Minibinder mutations against a glutaredoxin domain-containing protein

The binder covers a patch of loops, helices and a little strand on a glutaredoxin domain-containing protein from the Terrabacteria group. This surface mixes exposed backbone with hydrophobic side chains and lysines.

Target sequence: MKVFLYALSTCYHCQRTKKWLNEHQVDYDFVDVDLAEGEEKKRLVQEVKGLTGTTQFPVFKVGEQFTVGFNEELFKEMLGIT

Starting minibinder, 77 residues: QNYSEEFLRLQNEAFQIYPDGEPLKEKVSDPYPPETYEYKIKRYKELREKDPKKAKYYQERIEINEKILEIVRRMKQ

The two are predicted to dock like this:
Amino acid sequence: MKVFLYALSTCYHCQRTKKWLNEHQVDYDFVDVDLAEGEEKKRLVQEVKGLTGTTQFPVFKVGEQFTVGFNEELFKEMLGIT
Amino acid sequence: QNYSEEFLRLQNEAFQIYPDGEPLKEKVSDPYPPETYEYKIKRYKELREKDPKKAKYYQERIEINEKILEIVRRMKQ
Repeated sequence: MKVFLYALSTCYHCQRTKKWLNEHQVDYDFVDVDLAEGEEKKRLVQEVKGLTGTTQFPVFKVGEQFTVGFNEELFKEMLGIT
Repeated sequence: QNYSEEFLRLQNEAFQIYPDGEPLKEKVSDPYPPETYEYKIKRYKELREKDPKKAKYYQERIEINEKILEIVRRMKQ
């Protein structure tokens, strides 16, 4: 299952999520949407809106499941870890 | 936590990172930890240095978050 994080570079809870994933040795990819420019930024914003219905961050995605915000218990559930 | 209306307004402004088009917001919950604002200030200072064309914008973001941080620190005393 693919693990992906939509983030903002100034977002504390996004940094908390990155730190949490690293500490739990989770392989993931991420993008800092605020640092993207032009058409790429527009594409990423529309992708987030299409997925979540909002432009709130972080967006943590595992396969087809997602959650918005930092939630350690939900991260564990989505990843199938204890 | 009991927050003034002015504090909540500053808070809402602080969490909007880019106002162009639709706002991009960090999702946070009450209580608001000082770490949130400390991190934003640090990052905006770094972005100000990296992107001088937007320095005025980043400086305004720093100042908003500094005002909030001062209030949050006093509330923890």

All structures and binding effects here are computed predictions, not experimental measurements. Each variant mutates the reference, meaning the best binder so far, and is discarded unless it becomes the new reference.

The first variant has threonine in place of Pro23 and asparagine in place of Lys27. The original backbones hydrogen-bond to target Thr55 and Phe57 respectively, and the lysine touches target Val68 and Gly69. For this variant, the interface is predicted to bind worse. Asn27 keeps those contacts and bonds to target Gln56, while binder Lys40 loses its bond to target Thr10. That exchange does not clearly explain the decline.

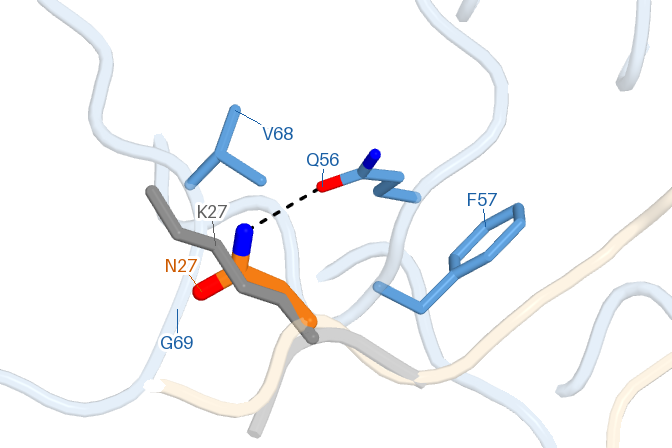
Asparagine (orange) in place of Lys27 (gray), with target Gln56, Phe57, Val68 and Gly69 (blue). The close-ups each come from a single predicted structure, whose polar contacts are dashed; the text goes by what most predictions agree on, which may be fewer bonds.

Asparagine in place of Lys27 returns with tyrosine in place of Pro23, beside target Thr55, and proline in place of Tyr18, which has no steady partner. If these are introduced, binding is expected to suffer greatly. Pro18 only grazes target Asp34 and Lys41, binder Glu26 leaves target His13, and the Lys40 bond goes again. Proline, lacking an amide hydrogen, may disturb the binder's first strand.

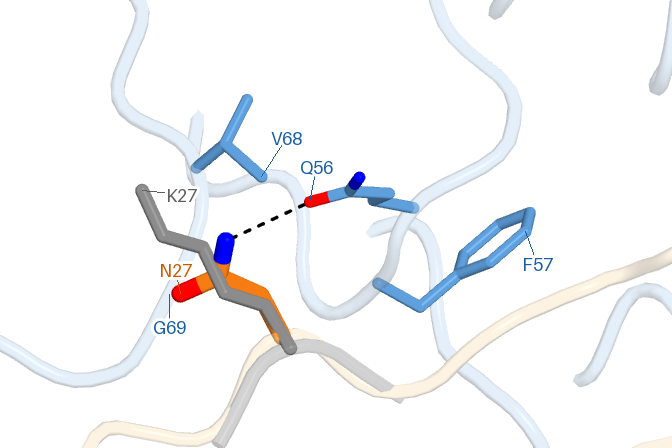
Asparagine in place of Lys27, with target Gln56, Phe57, Val68 and Gly69.

Next come arginine in place of Glu26, which touches target Cys11 and bonds to the backbone of target Tyr12 and His13, and asparagine in place of Tyr44, which rests on target Thr10. Predicted affinity appears far below the reference's. No reliable binding arrangement emerges. Arginine may be too long and positive for the start of this target helix, though the lost aromatic ring could also matter.

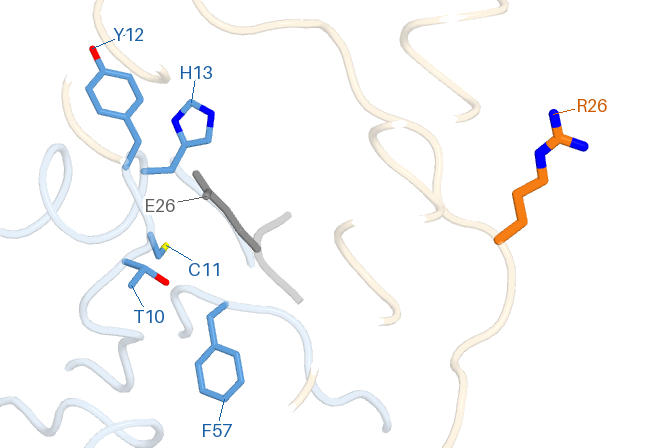
Arginine in place of Glu26, overlaid on the reference pose near target Cys11, Tyr12 and His13.

Another variant has glutamine in place of Lys27, leucine in place of Val28 and histidine in place of Arg43. The original partners include target Val68, His13 and Ser9 respectively. Once these are in the sequence, computed affinity is much lower. Gln27 reaches target His13 and Phe70, Leu28 has no lasting contact, and His43 bonds to Ser9 but no longer through the target backbone. The binder's loop may sit less well, with no single mutation clearly responsible.

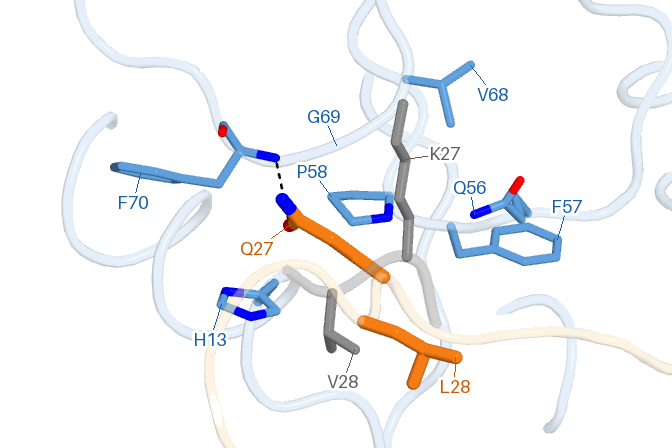
Glutamine in place of Lys27 and leucine in place of Val28, near target His13, Phe57 and Phe70.

Isoleucine in place of Leu24 comes with alanine in place of Lys27 and histidine in place of Tyr39. The leucine nestles among target Leu8, Val45, Thr55 and Phe57, while the tyrosine covers target Thr10, Cys11, Tyr12 and Gln15. For this variant, the modelled interface binds far worse. Its placement is too uncertain to assign contacts, but reshaping two broadly packed side chains plausibly removes important support.

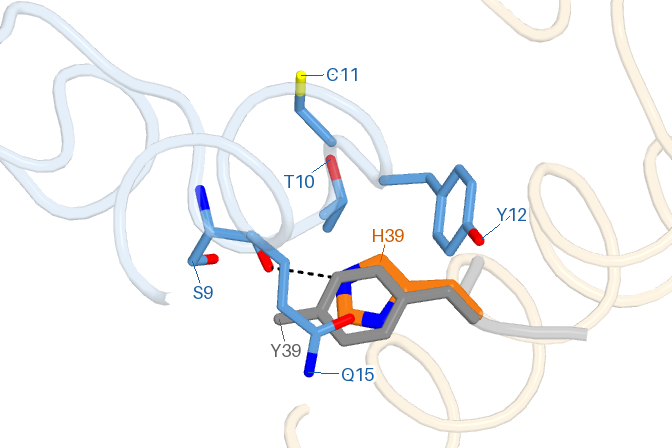
Histidine in place of Tyr39, with target Thr10, Cys11, Tyr12 and Gln15.

Aspartate in place of Glu26 and proline in place of Tyr44 alter residues lying along target Thr10 to His13. If both are introduced, the prediction is severe impairment. The complex has no dependable geometry. Proline probably disrupts the binder's second helix, and the shorter acid may fit its site poorly.

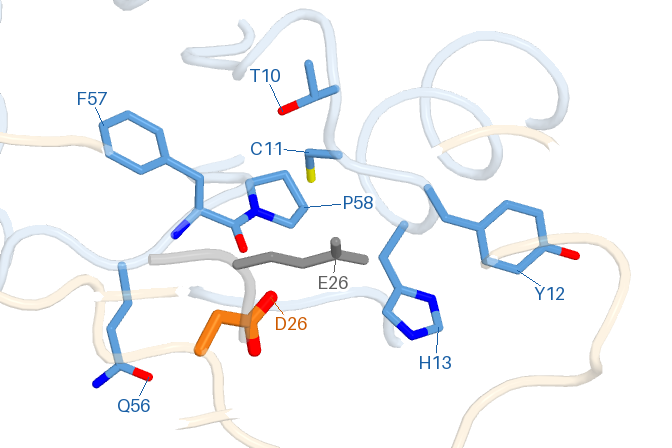
Aspartate in place of Glu26, overlaid on the reference pose near target Cys11, Tyr12 and His13.

The binder's second strand takes aspartate in place of Glu22, the salt-bridge partner of target Lys49, and glutamate in place of Pro23, beside target Thr55. Modelled affinity seems much lower than the reference's. The bridge and backbone bond survive, and Asp22 adds target Val45, but binder Val28 and Lys40 lose their contacts. A shorter bridging side chain might pull the binder out of position.

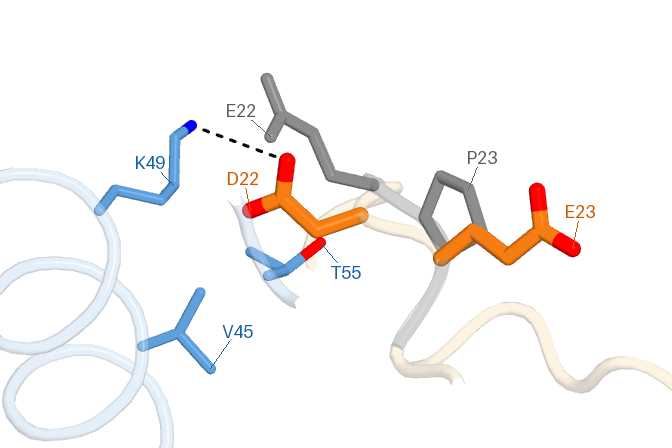
Aspartate in place of Glu22 and glutamate in place of Pro23, with target Val45, Lys49 and Thr55.

Leucine in place of Lys27, over target Val68 and Gly69, is paired with lysine in place of Arg43, which bonds to the backbone of target Ser9. Once both are present, predicted affinity is lower. Leu27 loses Gly69, and Lys43 touches only target Thr10. Arginine's branched hydrogen-bonding tip may be hard to replace here.

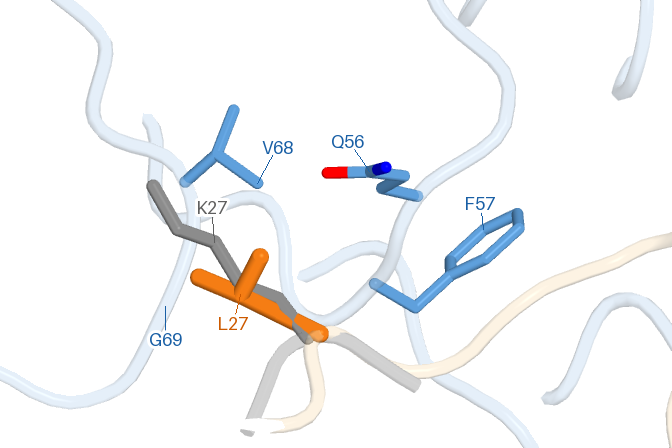
Leucine in place of Lys27, with target Gln56, Phe57, Val68 and Gly69.

Isoleucine in place of Leu24 and asparagine in place of Lys27, both beside target Phe57, join glutamate in place of Thr36, which leans on target Tyr12. For this variant, computed binding is far worse. Asn27 bonds to the backbone of target Val68 and Glu36 stays on Tyr12, but Ile24 loses target Val45 and Thr55. Branching nearer the backbone may leave that hydrophobic patch poorly filled.

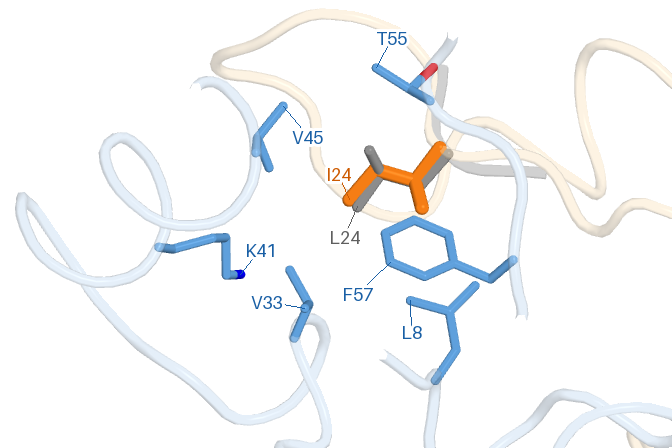
Isoleucine in place of Leu24, with target Leu8, Val45, Thr55 and Phe57.

The next pair is phenylalanine in place of Tyr18, which lacks a stable contact, and tyrosine in place of Glu35, which touches target Tyr12. If these are introduced, essentially no change in binding is expected. Phe18 meets target Lys41 and Tyr35 adds target His13, while binder Ile17 leaves target Leu8. Gains and losses may cancel.

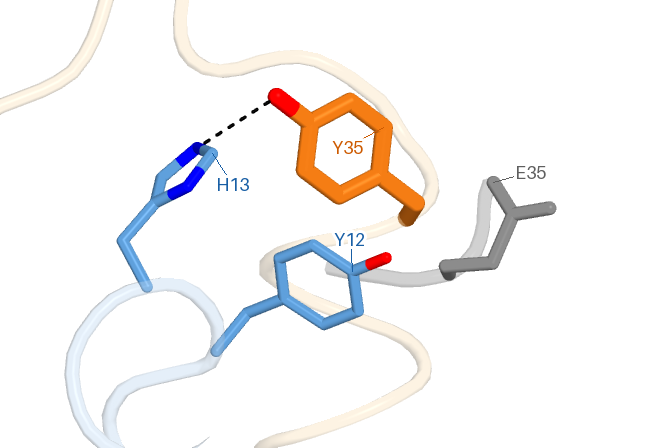
Tyrosine in place of Glu35, with target Tyr12 and His13.

Proline in place of Tyr18 and asparagine in place of Lys27 now accompany proline in place of Val28, the neighbor of target His13. Predicted affinity appears to fall far below the reference's. No trustworthy pose is found, perhaps because two prolines restrict the backbone in both strand and loop.

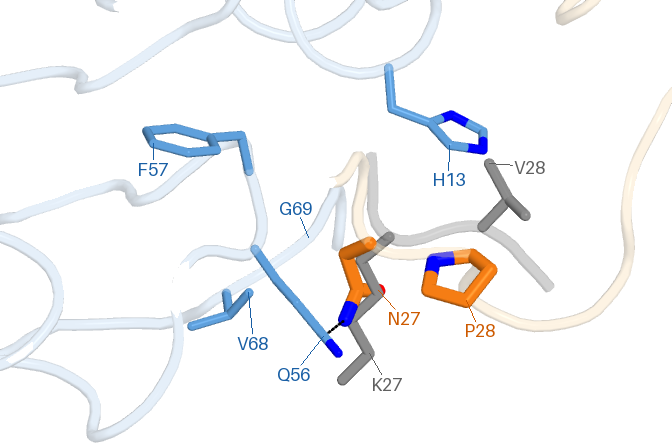
Asparagine in place of Lys27 and proline in place of Val28, near target His13, Gln56 and Phe57.

Aspartate in place of Pro19, which has no steady partner, comes with isoleucine in place of Thr36, against target Tyr12. Once these are in the sequence, predicted affinity is higher, and this variant becomes the reference. Asp19 forms a salt bridge with target Lys41, and Ile36 offers the tyrosine ring a more hydrophobic surface. Either could account for the gain. Binder Ile17 also reaches target Asp34, while binder Glu26 loses its bonds to the target backbone, suggesting that they are dispensable.

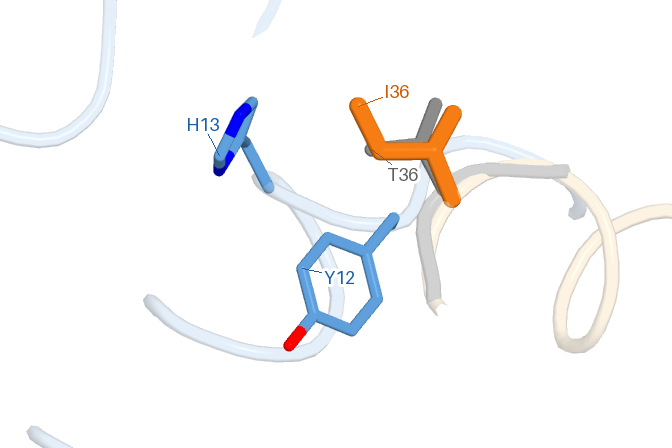
Isoleucine in place of Thr36, with target Tyr12 and His13.

This reference receives isoleucine in place of Lys25, whose backbone pairs with target Thr55 and Phe57, and phenylalanine in place of both Lys40 and Tyr44, which contact target Thr10. For this variant, the interface is predicted to bind far worse. The binder cannot be placed with confidence, so the cause is unclear, although the loss of polar groups around Thr10 may contribute.

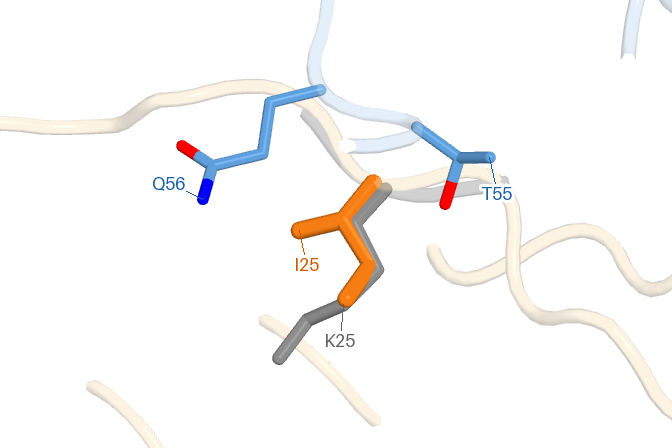
Isoleucine in place of Lys25, with target Thr55 and Gln56.

Threonine in place of Pro23 and asparagine in place of Lys27 are tried again, now alongside binder Asp19 and Ile36. Here the proline bonds to target Thr55, and the lysine to target Phe57 and Val68. If the pair is introduced, the computed verdict is improvement, and both mutations enter the reference. Asn27 trades the Val68 bond for one to target Gln56. Binder Asp20 bridges to target Lys42, and binder Glu22 and Val28 gain target Val45 and His13. Since the same pair fares worse in the starting design, its value apparently depends on Asp19, Ile36 or both.

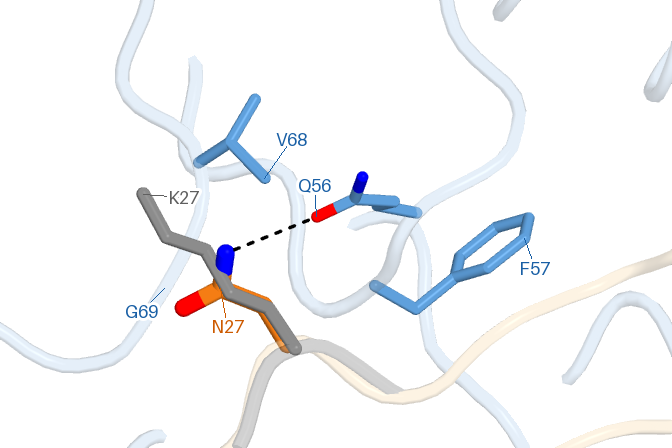
Asparagine in place of Lys27, with target Gln56, Phe57, Val68 and Gly69.

Alanine in place of Ser29, in a loop, and isoleucine in place of Val72, in the third helix, change residues without stable target contacts. Modelled affinity seems about the same as that of the reference, which stays. Neither new side chain engages the target, which probably explains the neutral result.

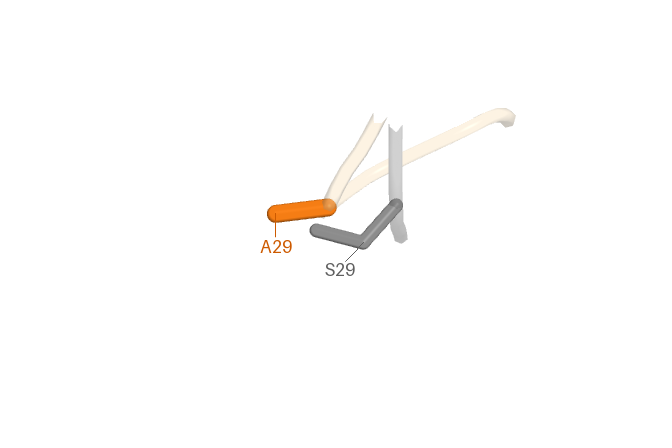
Alanine in place of Ser29, with no target residue close enough to draw.

Isoleucine in place of Val72 returns with lysine in place of both binder Leu8 and Tyr18. None of the three originals steadily touches the target. Once these are in the sequence, expected affinity is higher, making this the reference. The new residues also stay off the target, and the only added contact is binder Lys40 against target Thr10. The contacts explain little, so an indirect effect on fold or charge is possible.

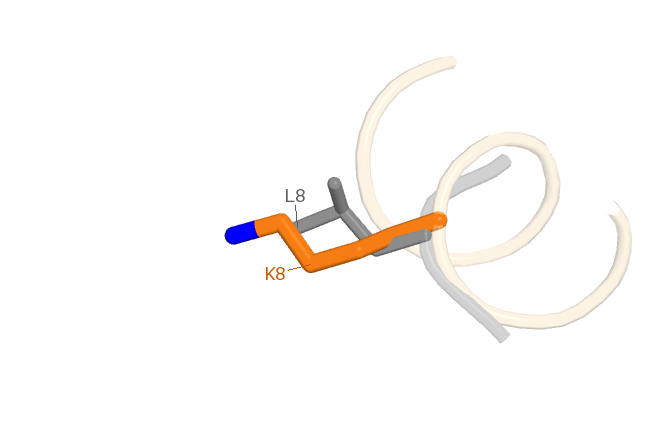
Lysine in place of binder Leu8, with no target residue close enough to draw.

That variant is the best overall, carrying Lys8, Lys18, Asp19, Thr23, Asn27, Ile36 and Ile72. It is predicted to bind far better than the starting design, through a confidently modelled interface.

Final sequence: QNYSEEFKRLQNEAFQIKDDGETLKENVSDPYPPEIYEYKIKRYKELREKDPKKAKYYQERIEINEKILEIIRRMKQ

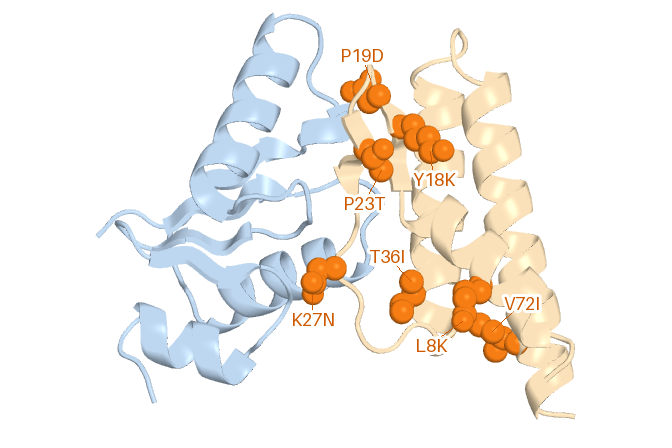
The final complex, with the target pale blue, the binder pale orange and side chains that differ from the start as orange spheres.

The predictions favor a binder whose backbone at positions 23, 25 and 27 hydrogen-bonds to target Thr55 and Phe57, with leucine at 24 filling the adjacent hydrophobic patch. Aspartate at 19 and glutamate at 22 suit target Lys41 and Lys49. Around target Ser9 to Gln15, the favored binder keeps Glu26, Val28, aromatic Tyr39 and Tyr44, and the hydrogen-bond donors Lys40 and Arg43, with hydrophobic Ile36 on target Tyr12. The small polar pair Thr23 and Asn27 helps only in the binder already carrying Asp19 and Ile36.

The predictions disfavor variants with proline at 18, 28 or 44, isoleucine at 24, or replacements at 26, 39 or 43. Because every mutation comes with others, these preferences apply most firmly to the combinations tried.